The binder covers a patch of the Chryseobacterium competence protein ComL where a leucine-rich helix lies beside several strands. Hydrophobic side chains fill the middle of this surface, and serines and charged residues line its rim. Everything said here about structure and binding comes from computational prediction rather than measurement.

Target sequence: MKKLIVCSVSVLILNSCMPTYNSYPVTNSTANTEREYQEVLKNYKSETAEVLTYLLNGESPEETKTALTVENTSRCNMVLTVSGNKYYKKIPIGAGKIGSVMIPKNQTYKLSGMVCKSSYQTTKFISSSYSVKLSN

Starting minibinder, 92 residues: SSAFLDEVFRELEKYRHRSRIVNAIIVIAFRGLDDEAFEEFLDRFERFLKKHGKAHEVPDRKKNLRPRYRIVQLATEEQKREIDELIRELLQ

Backbone model:
């Protein structure tokens, strides 16, 4: 009757029945994000003047675009992906910096990216200027 | 301290009918504010709008002033150059 050993192993397996995702390659996740940040930054055209102009002039119903501002309060560089109907942009946002873009109004956006080692994702219907602060 | 903000609001009073110049003054002021002074600026700017019959602008202005300040405060060197060019354009 040697079946008690098998039962003990089964209990340990259930207690540690962890998905493969718990093996986080620490250097891989942040190194991959830093590499992507440098690649995206290379040819990125800042929209800072356009966003400030929009925010300073006030919002108008005739405008087809609005401002998105995203503050990265983390210590890591990041890339924010902004995805909507016929709109897709990757925004490089340095550690402790802010990214800003003009986006088409009145549609739903998926905002996603890595904030250091944490995954960020949200879905937002944006009909006027929208600001968010990201932290880790 | 409040001495800088007193000068900012004297300039805002002087140019209150010139929207581009008002915008330039605000952007320039934000470069010189710390977070405490920015909160005081918000309170004084609300009163300024109400004083001049622009109370209807207060909700939009309150919503958008903090992102404006953060953009100026956290600007990279490249973004600082963009802001400088915007200021020059507004003052033309």

The target's helix presents T48, L52, L55 and L56, and its strands add E71, K97 and I98. The binder's fourth helix spans both parts, with I71 against target L52 and I98. Its fifth helix covers the end near target S46 and T48, while its second reaches target L56 and N57. Each mutant carries one edit to the binder and is compared with the running best, initially the starting design.

With I71->Y, in the fourth helix, computed binding goes down sharply. Tyrosine keeps the isoleucine's contacts with target L52 and I98 and adds hydrogen bonds to target T48 and S100. However, the binder shifts, its L74 leaves target K97, and its E82 loses contacts with target S46 and T48. The ring probably needs more room than this site offers.

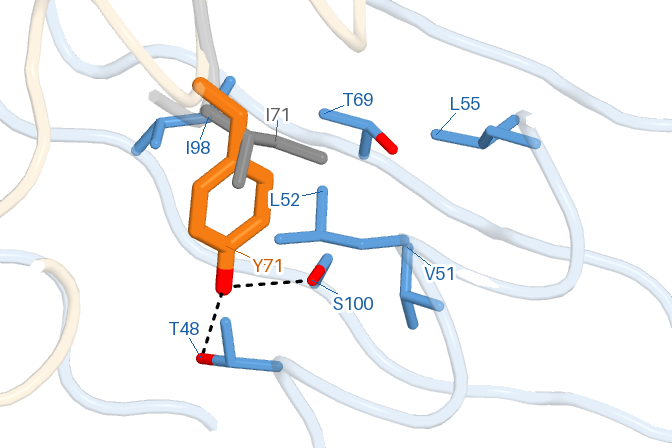
I71->Y near target T48, L52, I98 and S100, with the old side chain in gray, the new one in orange and target residues in blue. These views use one predicted model apiece and draw its polar contacts as dashes; the text follows the consensus of the predictions, so the two can differ.

E82->H, in the fifth helix, is expected to reduce affinity greatly. Glutamate hydrogen-bonds to target S46 and to the backbone of target T48 and A49, whereas histidine only grazes target S46 and A49. A carboxylate suits the serine hydroxyl and exposed backbone amides at the start of a helix, and histidine appears to be a poor substitute.

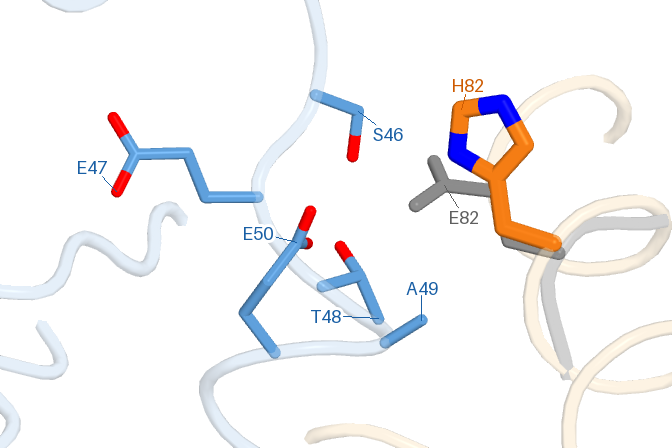
E82->H beside target S46, T48, A49 and E50.

The L74->Y mutant, altered in the fourth helix, shows a large drop in computed binding. Leucine rests against target E71, K97 and I98, but tyrosine finds no lasting partner. The binder moves, and its I71 loses target I98, suggesting that the long, rigid ring cannot settle onto these strands.

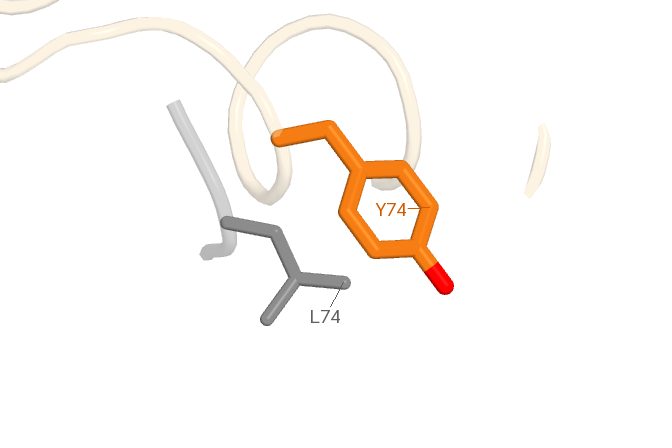
L74->Y with the old binder laid onto the new pose, where no target residue is near enough to be drawn.

Computed binding falls steeply with I71->D. Where isoleucine lies against target L52 and I98, aspartate leaves the binder without a reliable placement, so its contacts cannot be read. A likely cause is the cost of burying a charge between two hydrophobic side chains while giving up their packing.

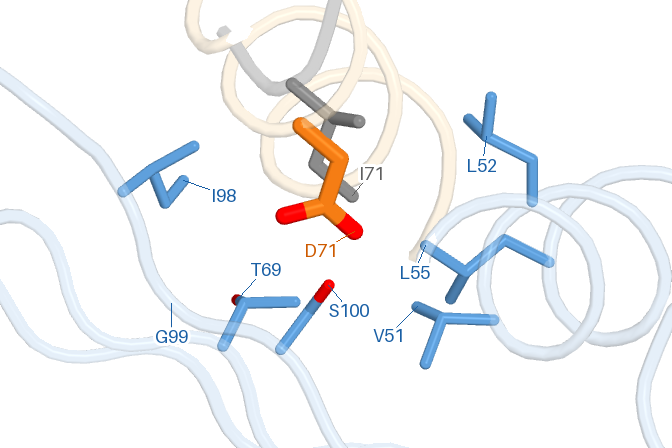
I71->D laid onto the earlier design's pose, with target L52, L55 and I98.

Q79->F, in the fifth helix, is expected to reduce affinity by a wide margin. Glutamine sits against target T48, and with phenylalanine the prediction yields no trustworthy arrangement of the complex. A bulky nonpolar ring may fit poorly at this partly polar edge, though there are no contacts to confirm it.

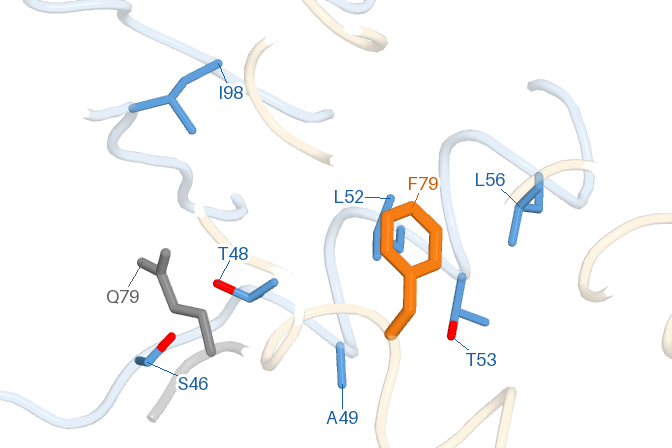
Q79->F laid onto the earlier design's pose, with target S46, T48 and I98.

At the same position, Q79->R makes computed binding go down. Arginine still touches target T48 and gains a hydrogen bond to target S46, but binder E82 loses its packing on that serine and its bonds to the backbone of target T48 and A49. The larger side chain may crowd its neighbour, offsetting the value of the new bond.

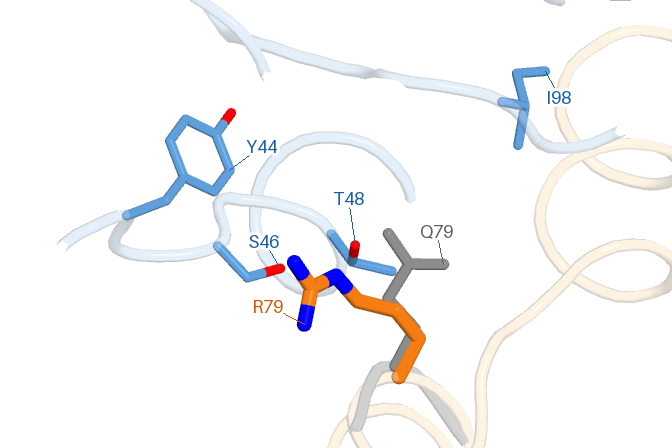
Q79->R with target Y44, S46, T48 and I98.

L86->F, further along the fifth helix, leaves computed binding about the same. Leucine touches only target L52, while phenylalanine also reaches target T53 and L56, and binder Q79 gains a hydrogen bond to the backbone of target I98. Meanwhile, binder Q79, E82 and I83 each lose a packing contact, so the gains and losses plausibly cancel. The edit is not kept.

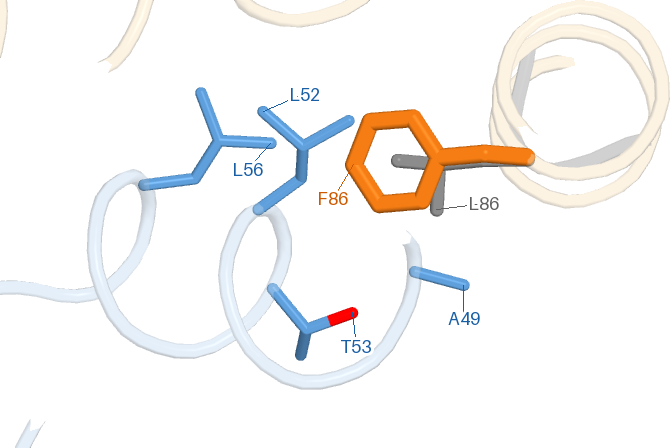
L86->F with target A49, L52, T53 and L56.

Little change in affinity is expected from K63->N, in the fourth helix. Lysine hydrogen-bonds to S128 and S129 in a target loop, and the shorter asparagine makes no persistent contact. Such bonds at the rim may be worth little because water can replace them. The starting design remains the running best.

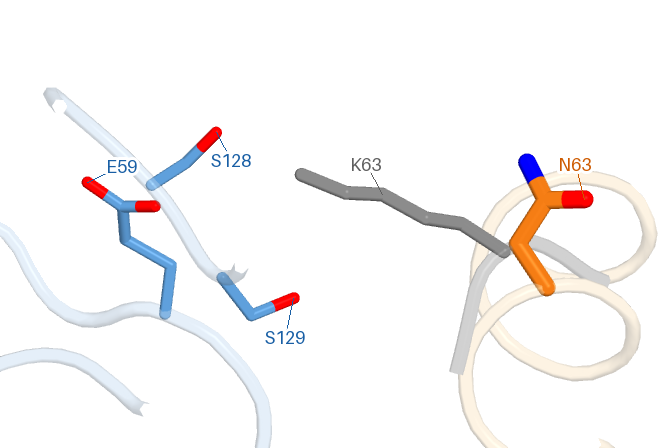
K63->N near target E59, S128 and S129.

For I71->W, computed binding goes down a long way. Isoleucine's fit against target L52 and I98 gives way to a complex that cannot be modelled with confidence. Taken with the tyrosine and aspartate mutants, this suggests that the site needs a side chain that is compact as well as hydrophobic.

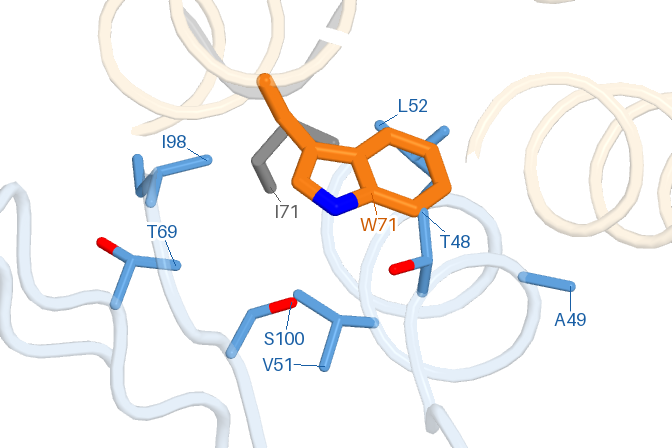
I71->W laid onto the earlier design's pose, with target T48, L52, I98 and S100.

N23->S, in the second helix, has no clear effect on computed binding. Serine stays against target L56 but lacks asparagine's hydrogen bond to target N57. Binder R68 also loses its bond to the backbone of target L55, and binder E82 its packing on target S46. None of these contacts seems decisive, and the edit is not carried forward.

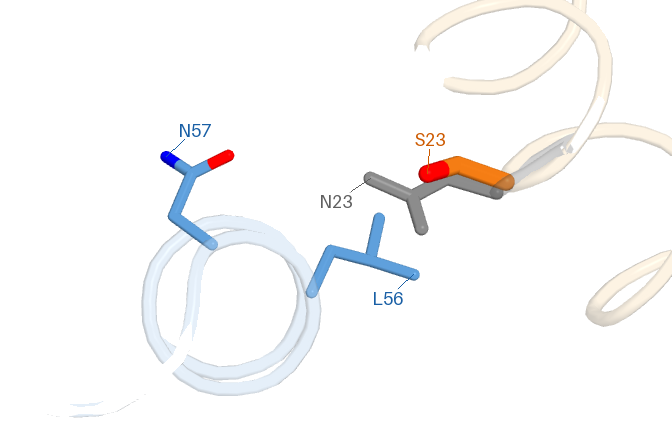
N23->S beside target L56 and N57.

V27->L, one turn along the second helix, is expected to enhance affinity. Valine touches target L56, whereas the longer leucine reaches target L52, in the middle of the hydrophobic patch. Better cover of that residue probably outweighs the loss of the hydrogen bond from binder R68 to the backbone of target L55. This mutant becomes the running best.

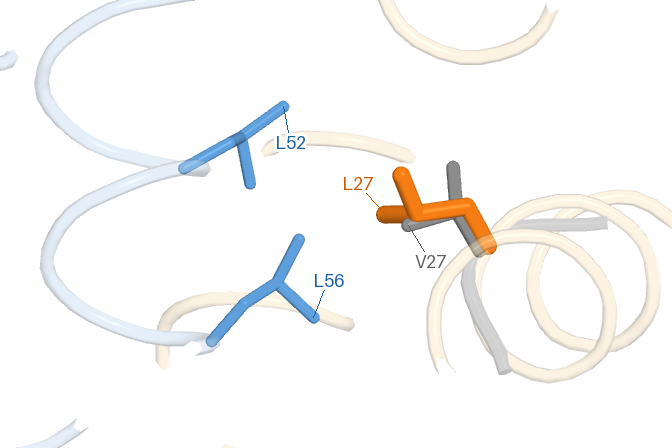
V27->L with target L52 and L56.

When R68->V is added in the fourth helix, computed binding goes up. Both side chains lie against target L52, L55 and L56, but valine does so without bringing a long, charged group to three leucines. It may also let the second helix settle closer, since binder I26 and L27 gain contact with target L56 and binder N23 bonds to target N57. The running best now carries both V27->L and R68->V.

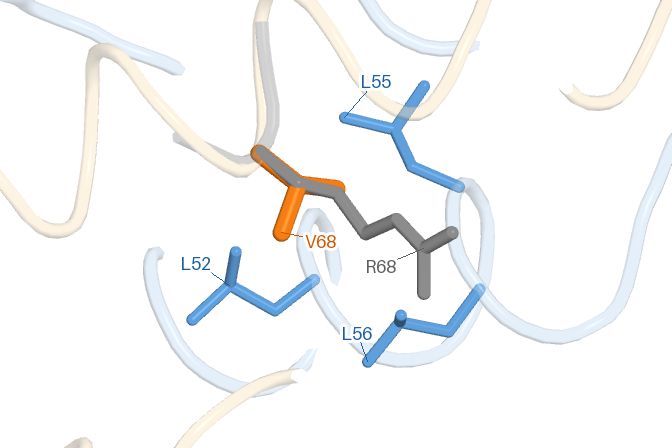
R68->V with target L52, L55 and L56.

On this background, L74->Q is expected to leave affinity much as it is. Glutamine gives up leucine's packing on target E71 and K97, but retains contact with target I98 and the hydrogen bond from its own backbone to target K97. Given the tyrosine result, shape seems to matter more than polarity here. Leucine stays.

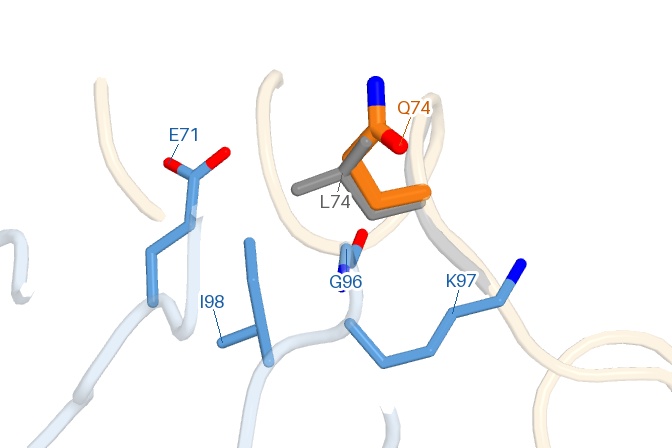
L74->Q with target E71, G96, K97 and I98.

Computed binding holds steady with E82->D. In the running best, glutamate hydrogen-bonds to target S46, and aspartate does the same despite being one carbon shorter. The contrast with histidine, though made on a different background, suggests that the acidic group matters more than its reach. Glutamate is retained.

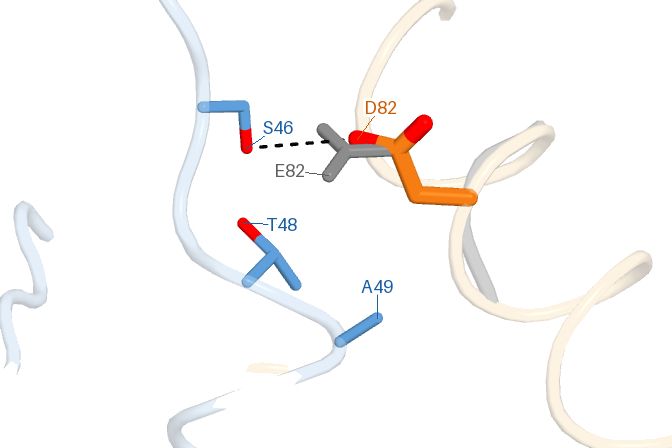
E82->D beside target S46, T48 and A49.

The V68->I mutant is roughly level with the running best in computed binding. Isoleucine covers target L52, L55 and L56 just as valine does. Binder N64 and E82 gain hydrogen bonds to the target's helix backbone, while binder L74 and Q79 lose theirs to target K97 and I98. Either branched side chain appears to suit the site, and valine stays.

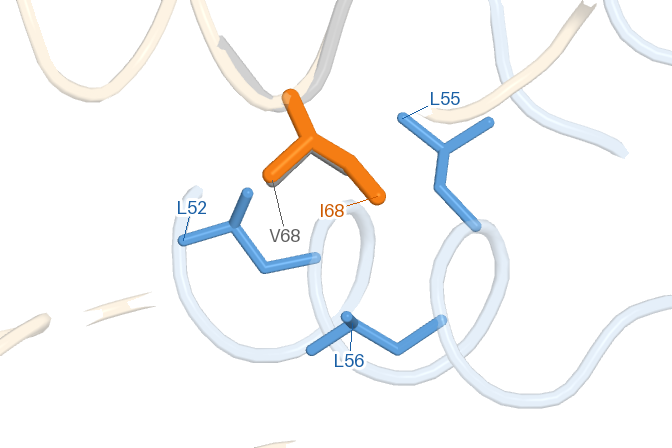
V68->I with target L52, L55 and L56.

L65->V, in the fourth helix, makes no appreciable difference to expected affinity. Leucine only brushes target L56, and valine has no consistent contact with the target. There is probably little to lose at so peripheral a position, and the running best is unchanged.

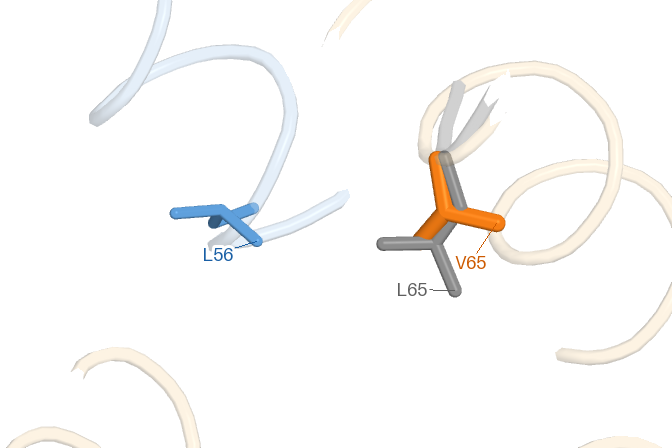
L65->V near target L56.

With R70->K, also in the fourth helix, computed binding stays about where it is. Lysine preserves the salt bridge to target E71, packs against that residue and avoids arginine's close approach to the positive target K133. Easing that possible repulsion brings no evident benefit, so either basic residue seems adequate. Arginine is kept.

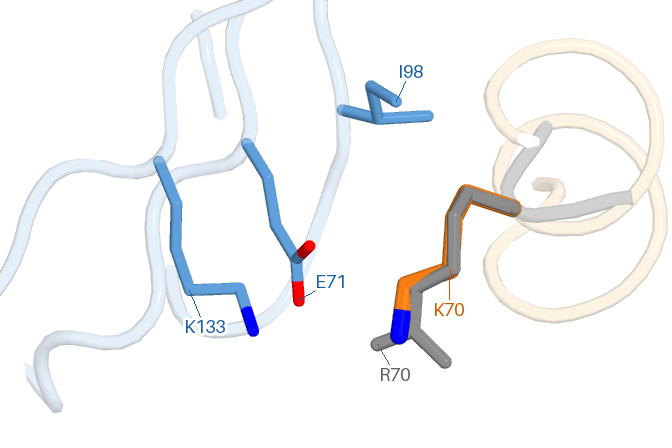
R70->K with target E71, I98 and K133.

The best design overall combines V27->L and R68->V, and together these edits are expected to enhance affinity greatly over the start. Its interface is predicted with confidence.

Final sequence: SSAFLDEVFRELEKYRHRSRIVNAIILIAFRGLDDEAFEEFLDRFERFLKKHGKAHEVPDRKKNLRPVYRIVQLATEEQKREIDELIRELLQ

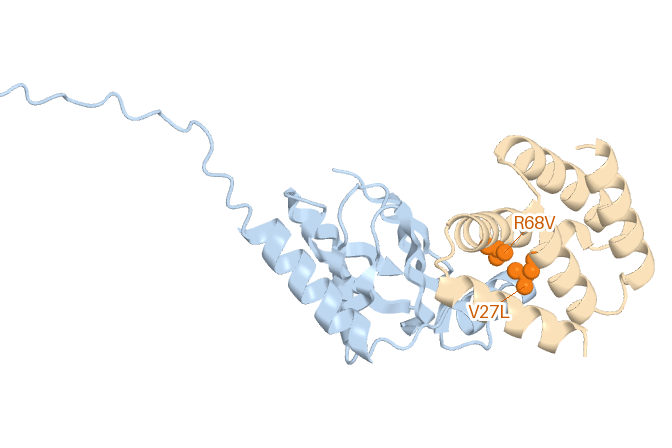
The whole final complex, with the target in pale blue, the binder in pale orange and the side chains from V27->L and R68->V as orange spheres.

The predictions favor a binder that covers target L52, L55, L56 and I98 with aliphatic side chains of moderate size. On the binder, that means isoleucine at 71, leucine at 27 to reach target L52, and valine or isoleucine in preference to arginine at 68. Binder I26, I83 and L86 complete this cover, and position 86 also accepts phenylalanine.

Around that centre, the predictions favor an acidic residue at binder position 82 facing target S46, glutamine at 79, and leucine or glutamine at 74. Arginine and lysine serve about equally at binder position 70, opposite target E71, while binder positions 23, 63 and 65 tolerate the smaller residues tried. The binder edits to avoid are an aromatic ring or aspartate at 71, tyrosine at 74, phenylalanine or arginine at 79, and histidine at 82. Across these mutants, computed binding appears to depend more on a close hydrophobic fit than on extra hydrogen bonds at the rim.